# Designing a minibinder for a PilZ domain protein

The binder covers a patch of strands and loops on its target, a PilZ domain protein from Planctomycetota. This surface mixes greasy side chains with polar ones and exposed backbone. The 87-residue minibinder meets it mainly through helix 1, helix 3 and the loop that follows.

Target sequence: MPLTLGPQAQHEGREHPRIPLPAMYTLLRLRKLDAPHFDRTGHIYDISMSGIRFELDFPLEPGEQVEVKIMLPGSSQLTFSASGTIIRMHTDDECGPVRMGLAFNEFGSINERIKLQQYINYRGFLPEDAPSRAA

Starting binder: MTNREVKEAVMAAFYRLLALEKAGKLTPEGTIDVLRDFYRELRANGVSAEKAVYEASEIANFIMDTEEEAAEIRRLVKEMAEEVENQ

Here is the predicted structure of the unmutated complex.
Amino acid sequence: MPLTLGPQAQHEGREHPRIPLPAMYTLLRLRKLDAPHFDRTGHIYDISMSGIRFELDFPLEPGEQVEVKIMLPGSSQLTFSASGTIIRMHTDDECGPVRMGLAFNEFGSINERIKLQQYINYRGFLPEDAPSRAA
Amino acid sequence: MTNREVKEAVMAAFYRLLALEKAGKLTPEGTIDVLRDFYRELRANGVSAEKAVYEASEIANFIMDTEEEAAEIRRLVKEMAEEVENQ
């Protein structure tokens, strides 16, 4: 029995670590599942294995089922696709524009899921302002 | 070319492709024209051919609506890169 997964899996099963992103270097394209084309674009404020917080050029209603294509910054760009459900994230204690959330339902492939996990793990271990070890 | 400069070149290429899409001109030819300029920029600034092909292919995966379309563009990117390297 693999004991290394038990406590960590139970803890992370409740919530995944969420990392902030430099929104100006992110891109998101989105379509409703019944639409033929990705006709919405946006930027991403943060991401976890369970979802994103983001903005769109044309907002959607909570509960909408969508597919997204996501581009994240890094030493090499990471792209992946996922399906998910729109969540409105605005609360009474926040000022400014309405932000939206997306809860991921399914990733486009297992490889993309693994790449995203590695991306989040790497950024989650580095202080936000830590210099790169590369020259 | 720094990682920051690569990111900026990637974003510029994405916005050019999105503008073509908005104009109804995101054809394979139009897409490859943008990606050729992007590839050449990276190569001129010291990025390896392998990495430049990788970054162009990731742009294709992001911008195309279907895997079939993305795969066709990825194939054309490899052909374009070979042509540029043989010039």

All structures and outcomes here are computer predictions, with binding judged by a model rather than measured. Each variant edits the best binder so far, called the parent sequence, and is compared with it.

## Helix 3 and the target's strands

Problem: What does E58→Q do in helix 3?

Solution: The variant scores level with the parent sequence, which stays. Glutamate hydrogen-bonds to the side chain and backbone of target T79. Glutamine keeps the side-chain bond and rests against target Q77, suggesting that the charge is dispensable.

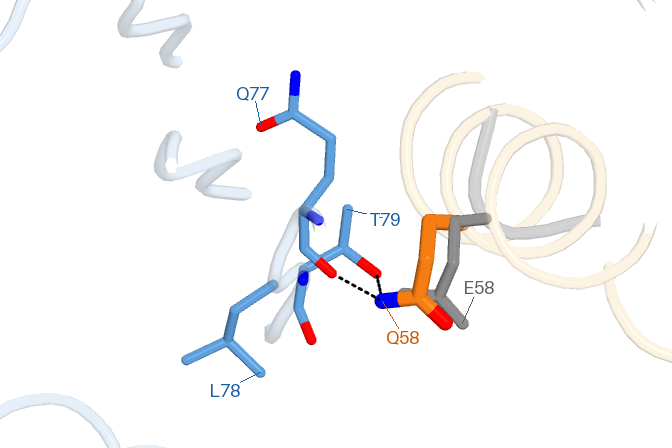
E58→Q beside target Q77 and T79, with the old side chain gray, the new one orange and target residues blue. Throughout, dashed lines are the polar contacts of just the one model drawn; the description keeps to bonds found in a majority of the models.

Problem: How does F62→Y fare near the end of helix 3?

Solution: It is a far poorer predicted binder and is dropped. Both rings nestle among target L27, L28, R29, K69, I70 and M71, and tyrosine adds hydrogen bonds to the backbone of L28 and R29. The contacts do not explain the loss, though burying a hydroxyl may cost more than those bonds repay.

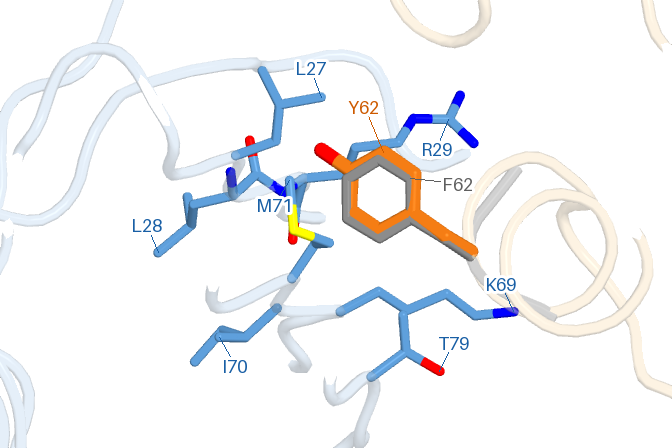
F62→Y among target L27, R29, K69 and M71.

Problem: What if F62→Y comes with V10→A in helix 1?

Solution: The pair scores far below the parent sequence and is discarded. The model finds no reliable placement for the binder. Alanine shortens a valine that touched target Q77, but the tyrosine alone already causes a large drop.

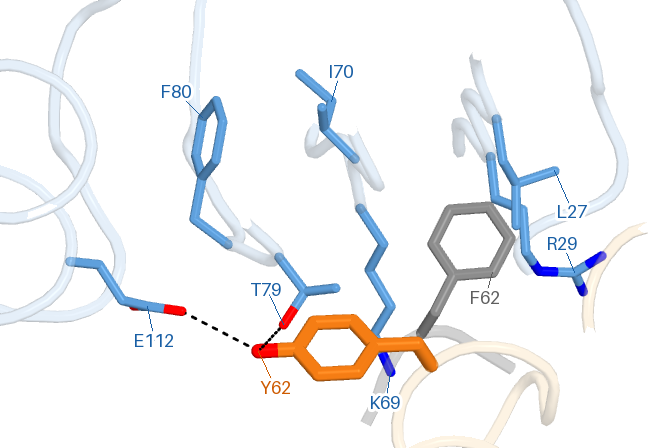
F62→Y with target L27, R29, K69 and I70.

Problem: What comes of E58→N, F62→Q and D65→T, in helix 3 and the next loop?

Solution: Binding is expected to be much weaker, so none is kept. The docking is too uncertain to read new contacts. The edits alter the partner of target T79, make a greasy anchor polar, and remove the aspartate that bonded to target H37 and F38. Any could contribute.

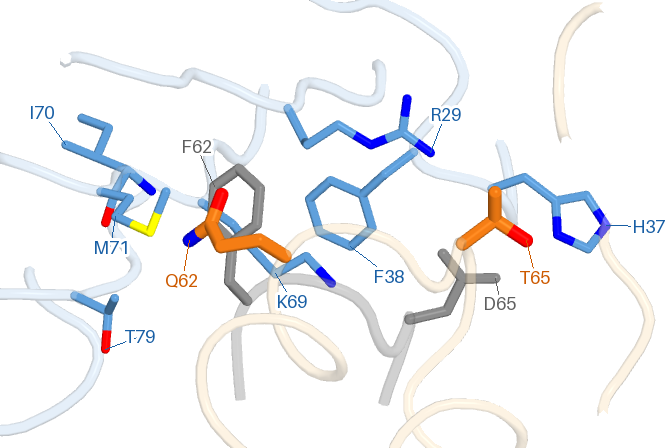
F62→Q and D65→T near target R29, H37, F38 and M71.

Problem: How does E55→Q in helix 3 compare?

Solution: It scores below the parent sequence and is set aside. Either residue only grazes target S75, S76 and Q77, yet binder K51 and Y54 lose their hydrogen bonds to that loop. The glutamate may act indirectly, holding nearby K51 in position.

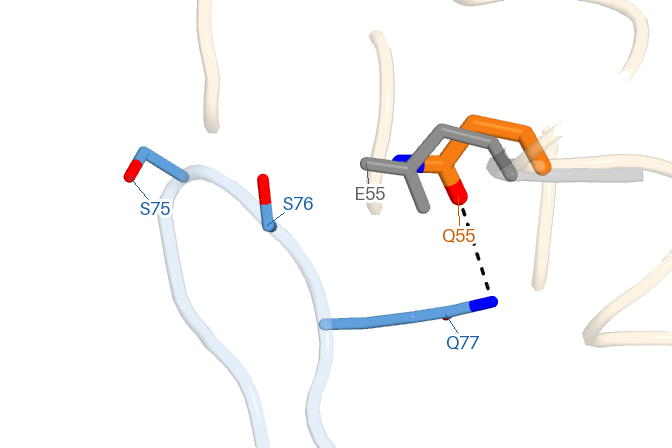
E55→Q beside target S75, S76 and Q77.

## Helix 1 and the target's greasy patch

Problem: What happens with F14→L in helix 1?

Solution: This better predicted binder becomes the parent sequence. Phenylalanine lay against target L27, while leucine reaches both L27 and M71. Binder E58 and F62 gain contacts with target T79, and binder D65 forms a salt bridge with target R29. Less bulk may let the binder settle more closely.

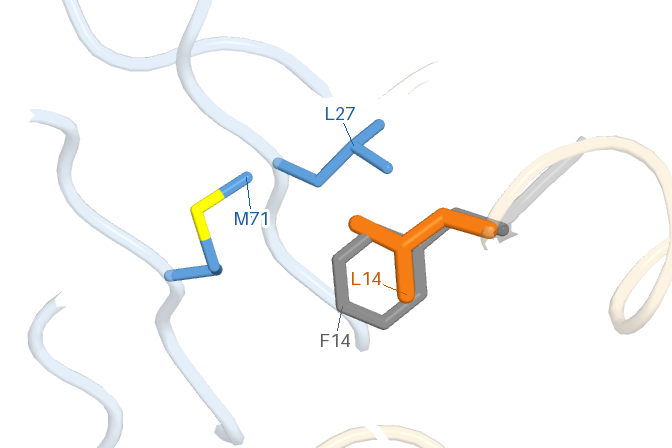
F14→L next to target L27 and M71.

Problem: Where do K7→I and M11→L, both in helix 1, lead?

Solution: Together they score above the parent sequence and are carried forward. Isoleucine keeps lysine's contacts with target Y25 and P73 and adds Q77 and F125. Leucine stays on target Y25 while trading L27 for M71, and binder E8 gains a hydrogen bond to Y25. Branched nonpolar side chains plausibly suit this patch, though the credit cannot be divided.

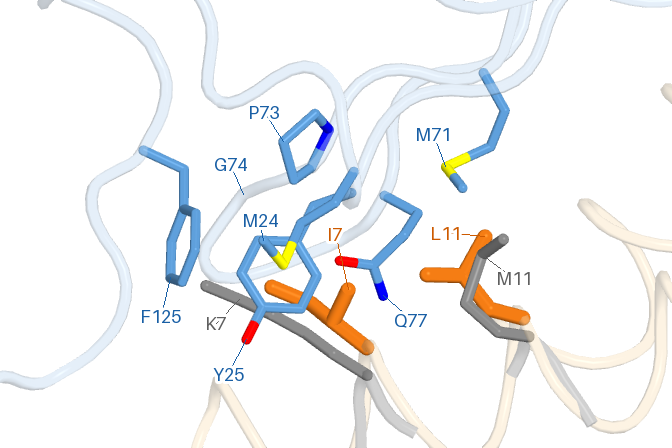
K7→I and M11→L against target Y25, M71, P73 and F125.

Problem: What is the effect of Y15→E in helix 1?

Solution: Predicted binding is essentially unchanged, and the parent sequence stands. Tyrosine leaned on target L27, whereas glutamate finds no lasting partner. Binder V10 and L14 pick up target M71 as binder L11 loses it, so the ring's contact appears expendable.

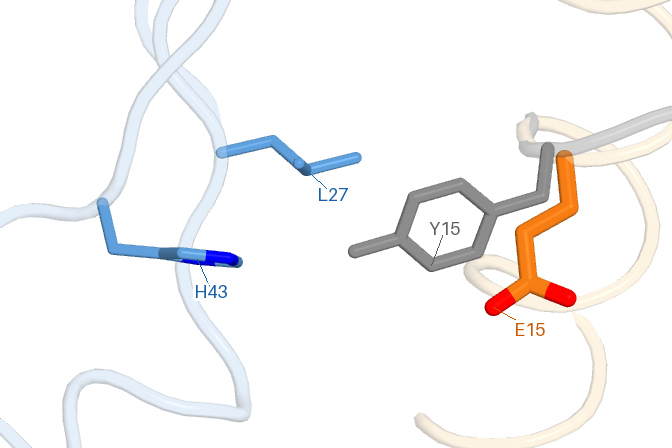
Y15→E near target L27 and H43.

Problem: What follows from L11→A in helix 1 with E58→D in helix 3?

Solution: The variant is expected to be a far weaker binder and goes no further. Alanine gives up leucine's packing on target Y25 and M71. Aspartate still bonds to the side chain of target T79 but misses its backbone. Shortening either residue may leave it unable to span the interface.

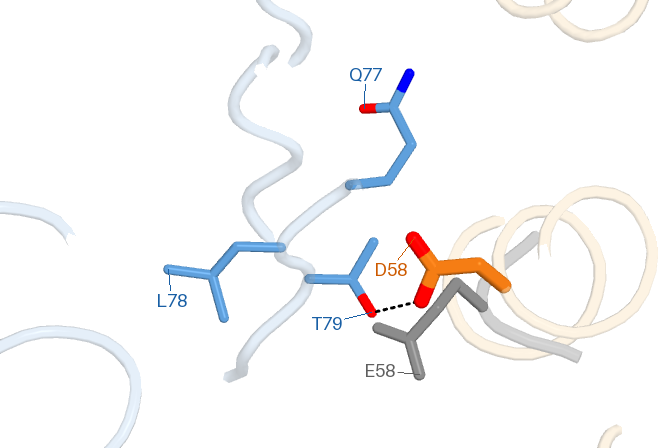
E58→D beside target Q77, L78 and T79.

## The rim around the target's serine loop

Problem: How do N3→K and R4→Y in helix 1 fare with E55→D in helix 3?

Solution: The trio scores below the parent sequence and is dropped. Position 3 keeps target F125 but leaves S75, while tyrosine packs against target Y25 and F125 where arginine made little contact. Aspartate loses glutamate's hydrogen bond to target Q77, perhaps for lack of reach. The salt bridge from binder D65 to target R29 also disappears.

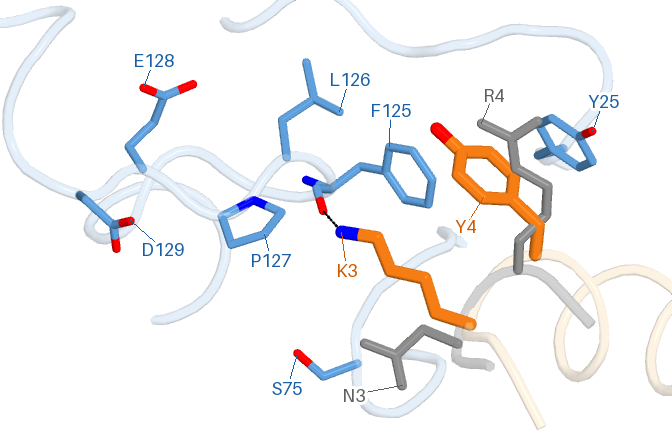
N3→K and R4→Y near target Y25, S75 and F125.

Problem: What about L14→M in helix 1 with E55→R in helix 3?

Solution: The result is a poorer predicted binder, and neither edit is kept. Methionine holds target L27 and adds M71. Arginine trades the bond to target Q77 for one to the backbone of S75, while binder K51 loses its bonds to target S75 and S76. The positive newcomer may displace that lysine.

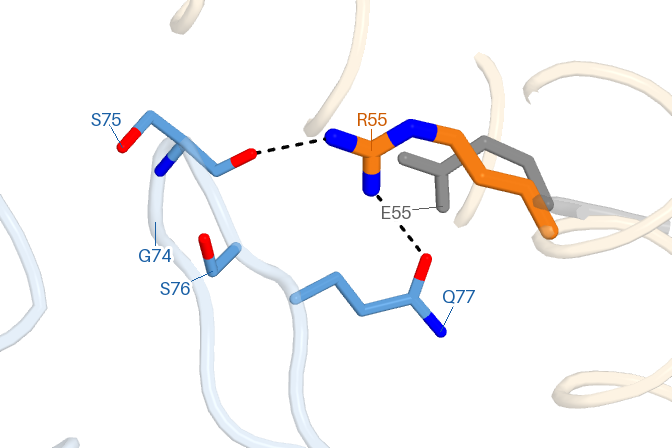
E55→R by target S75, S76 and Q77.

Problem: What do I7→N in helix 1 and K51→S in helix 3 bring?

Solution: Expected binding weakens, so the parent sequence remains. Asparagine keeps target P73 and bonds to the backbone of G74, but surrenders isoleucine's packing on Y25, Q77 and F125. Serine loses lysine's bonds to target S75 and S76, probably being too short. Either loss could matter.

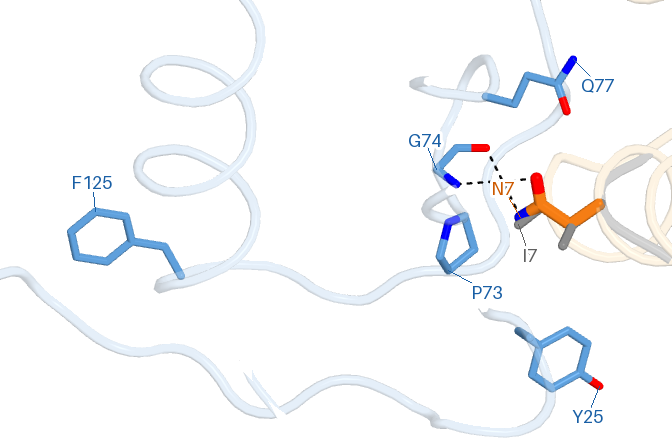
I7→N among target Y25, P73, G74 and F125.

Problem: How does Y15→F in helix 1 combine with E55→K in helix 3?

Solution: The combination scores below the parent sequence and is discarded. Phenylalanine touches target L27 just as tyrosine did. Lysine leaves target Q77 for the backbone of S76, and binder K51 again loses its loop bonds. This echoes the arginine variant and points tentatively to position 55.

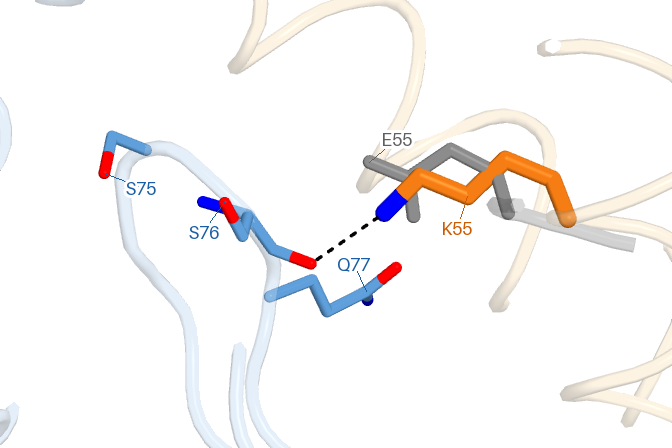
E55→K alongside target S75, S76 and Q77.

## The end of helix 3 and the target's H37 loop

Problem: What results from L11→P in helix 1, I63→L in helix 3 and D65→N just beyond?

Solution: This is a much poorer predicted binder, and all three edits are dropped. Proline, which tends to disrupt helices, loses target M71 and only brushes Y25. Leucine gives up isoleucine's packing and backbone bond with target R29. Asparagine forfeits the R29 salt bridge and the hold on target H37 and F38. With so much lost, no single cause stands out.

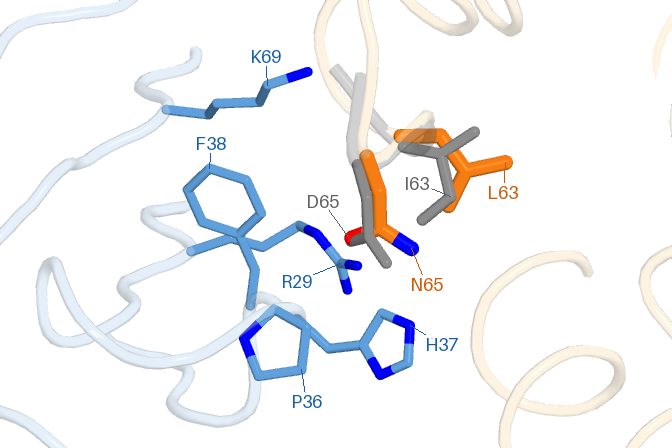
I63→L and D65→N near target R29, H37 and F38.

Problem: What results from L14→S in helix 1, F62→L in helix 3 and D65→E just beyond?

Solution: The variant is expected to be a stronger binder and becomes the parent sequence. Serine largely withdraws from target L27. Leucine retains target L27, R29, K69 and M71 but releases L28 and I70. Glutamate loses the R29 salt bridge, keeps target H37 and F38, and bonds to the F38 backbone. Binder V10 now reaches target M71 and Q77. Smaller residues at 14 and 62 may allow a closer fit, but no edit is isolated.

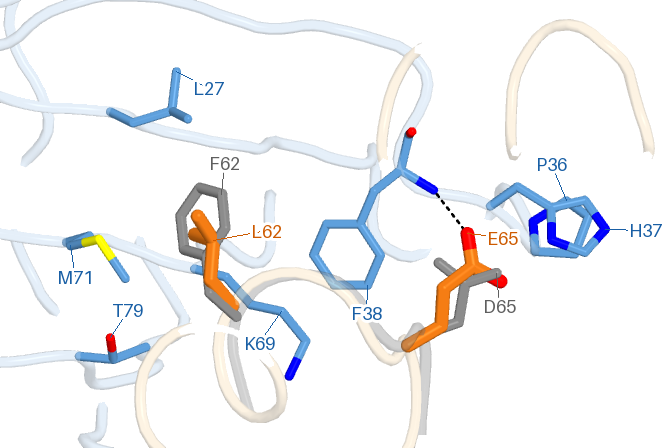
F62→L and D65→E with target L27, H37, F38 and M71.

## Both helices around target Q77

Problem: How does I7→A in helix 1 fare with E58→Q in helix 3?

Solution: The pair scores about the same as the parent sequence and is not adopted. Alanine keeps target Y25 but loses P73. Glutamine again bonds to the side chain of target T79 and touches Q77, while giving up the backbone bonds. New hydrogen bonds from binder K51 to target S76 and binder N61 to target T79 may compensate.

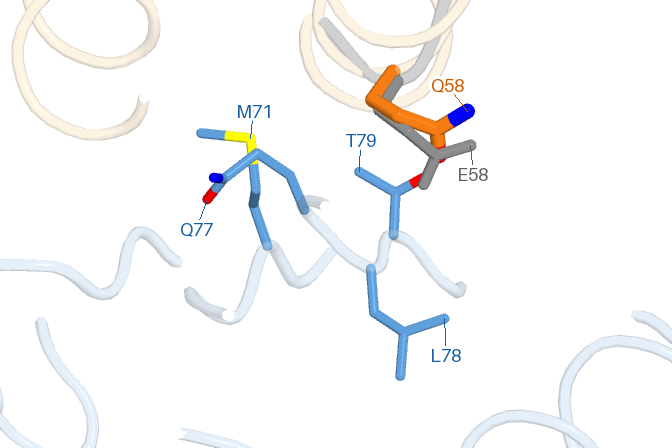
E58→Q next to target M71, Q77 and T79.

Problem: What happens when E8→A in helix 1 joins E58→Y and L62→I in helix 3?

Solution: They score far below the parent sequence and are left behind. Alanine loses the hydrogen bond to target Y25. Tyrosine spreads over target M71, Q77, L78 and T79 but makes none of glutamate's bonds. Isoleucine keeps leucine's contacts and adds target I70. Extra packing seems a poor substitute for the hydrogen bonds, though the blame cannot be assigned.

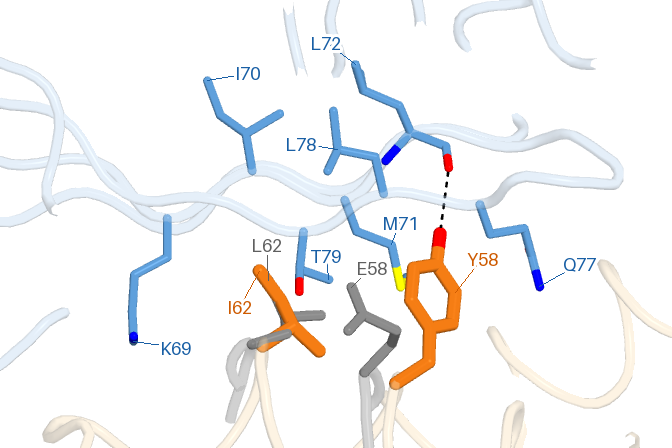
E58→Y and L62→I among target K69, M71, Q77 and T79.

Problem: What comes of N3→D and I7→A in helix 1 with Y54→H in helix 3?

Solution: Predicted binding holds steady, and the parent sequence is retained. Aspartate exchanges a bond to the backbone of target G74 for contact with S132, and alanine again keeps only target Y25. Histidine loses tyrosine's packing on target S76 but preserves the bond to the Q77 backbone. This rim appears fairly tolerant.

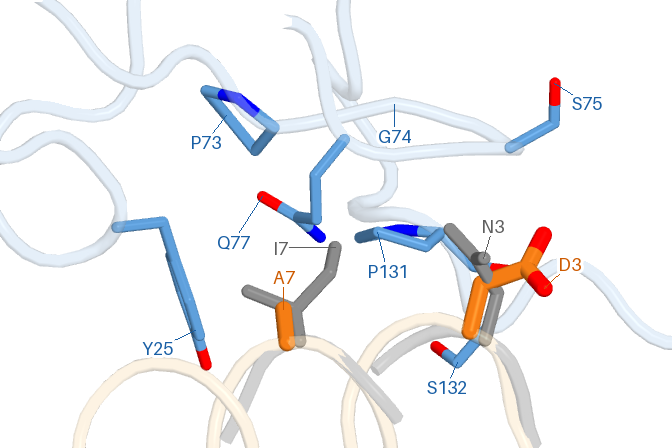
N3→D and I7→A near target Y25, P73, G74 and S132.

## What the target wants

The best design carries K7→I, M11→L, F14→S (by way of leucine), F62→L and D65→E. It is a far better predicted binder than the start, with a confidently modelled interface.

Final binder: MTNREVIEAVLAASYRLLALEKAGKLTPEGTIDVLRDFYRELRANGVSAEKAVYEASEIANLIMETEEEAAEIRRLVKEMAEEVENQ

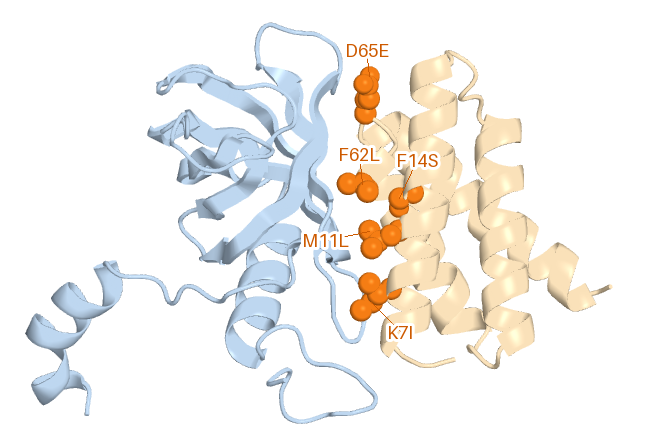
The final complex, with the target pale blue, the binder pale orange and side chains that differ from the start as orange spheres.

The predictions favor nonpolar side chains over target Y25, L27 and M71, supplied by binder V10, L11 and L62. Isoleucine or alanine can serve at 7, and position 14 needs no large ring. Around this core, they favor glutamate or glutamine at 58 for target T79, and an acidic residue at 65 for target H37 and F38. Binder K51, Y54 and E55 hold the target's S75 to Q77 loop, with histidine tolerated at 54. The binder's backbone at 62 to 64 bonds to target R29 and K69.

The clearest changes to avoid are tyrosine at 62 and replacing E55, since every substitute tried there belongs to a poorer predicted binder. Alanine or proline at 11 and a shorter or aromatic residue at 58 are also disfavored, though seen only alongside other edits.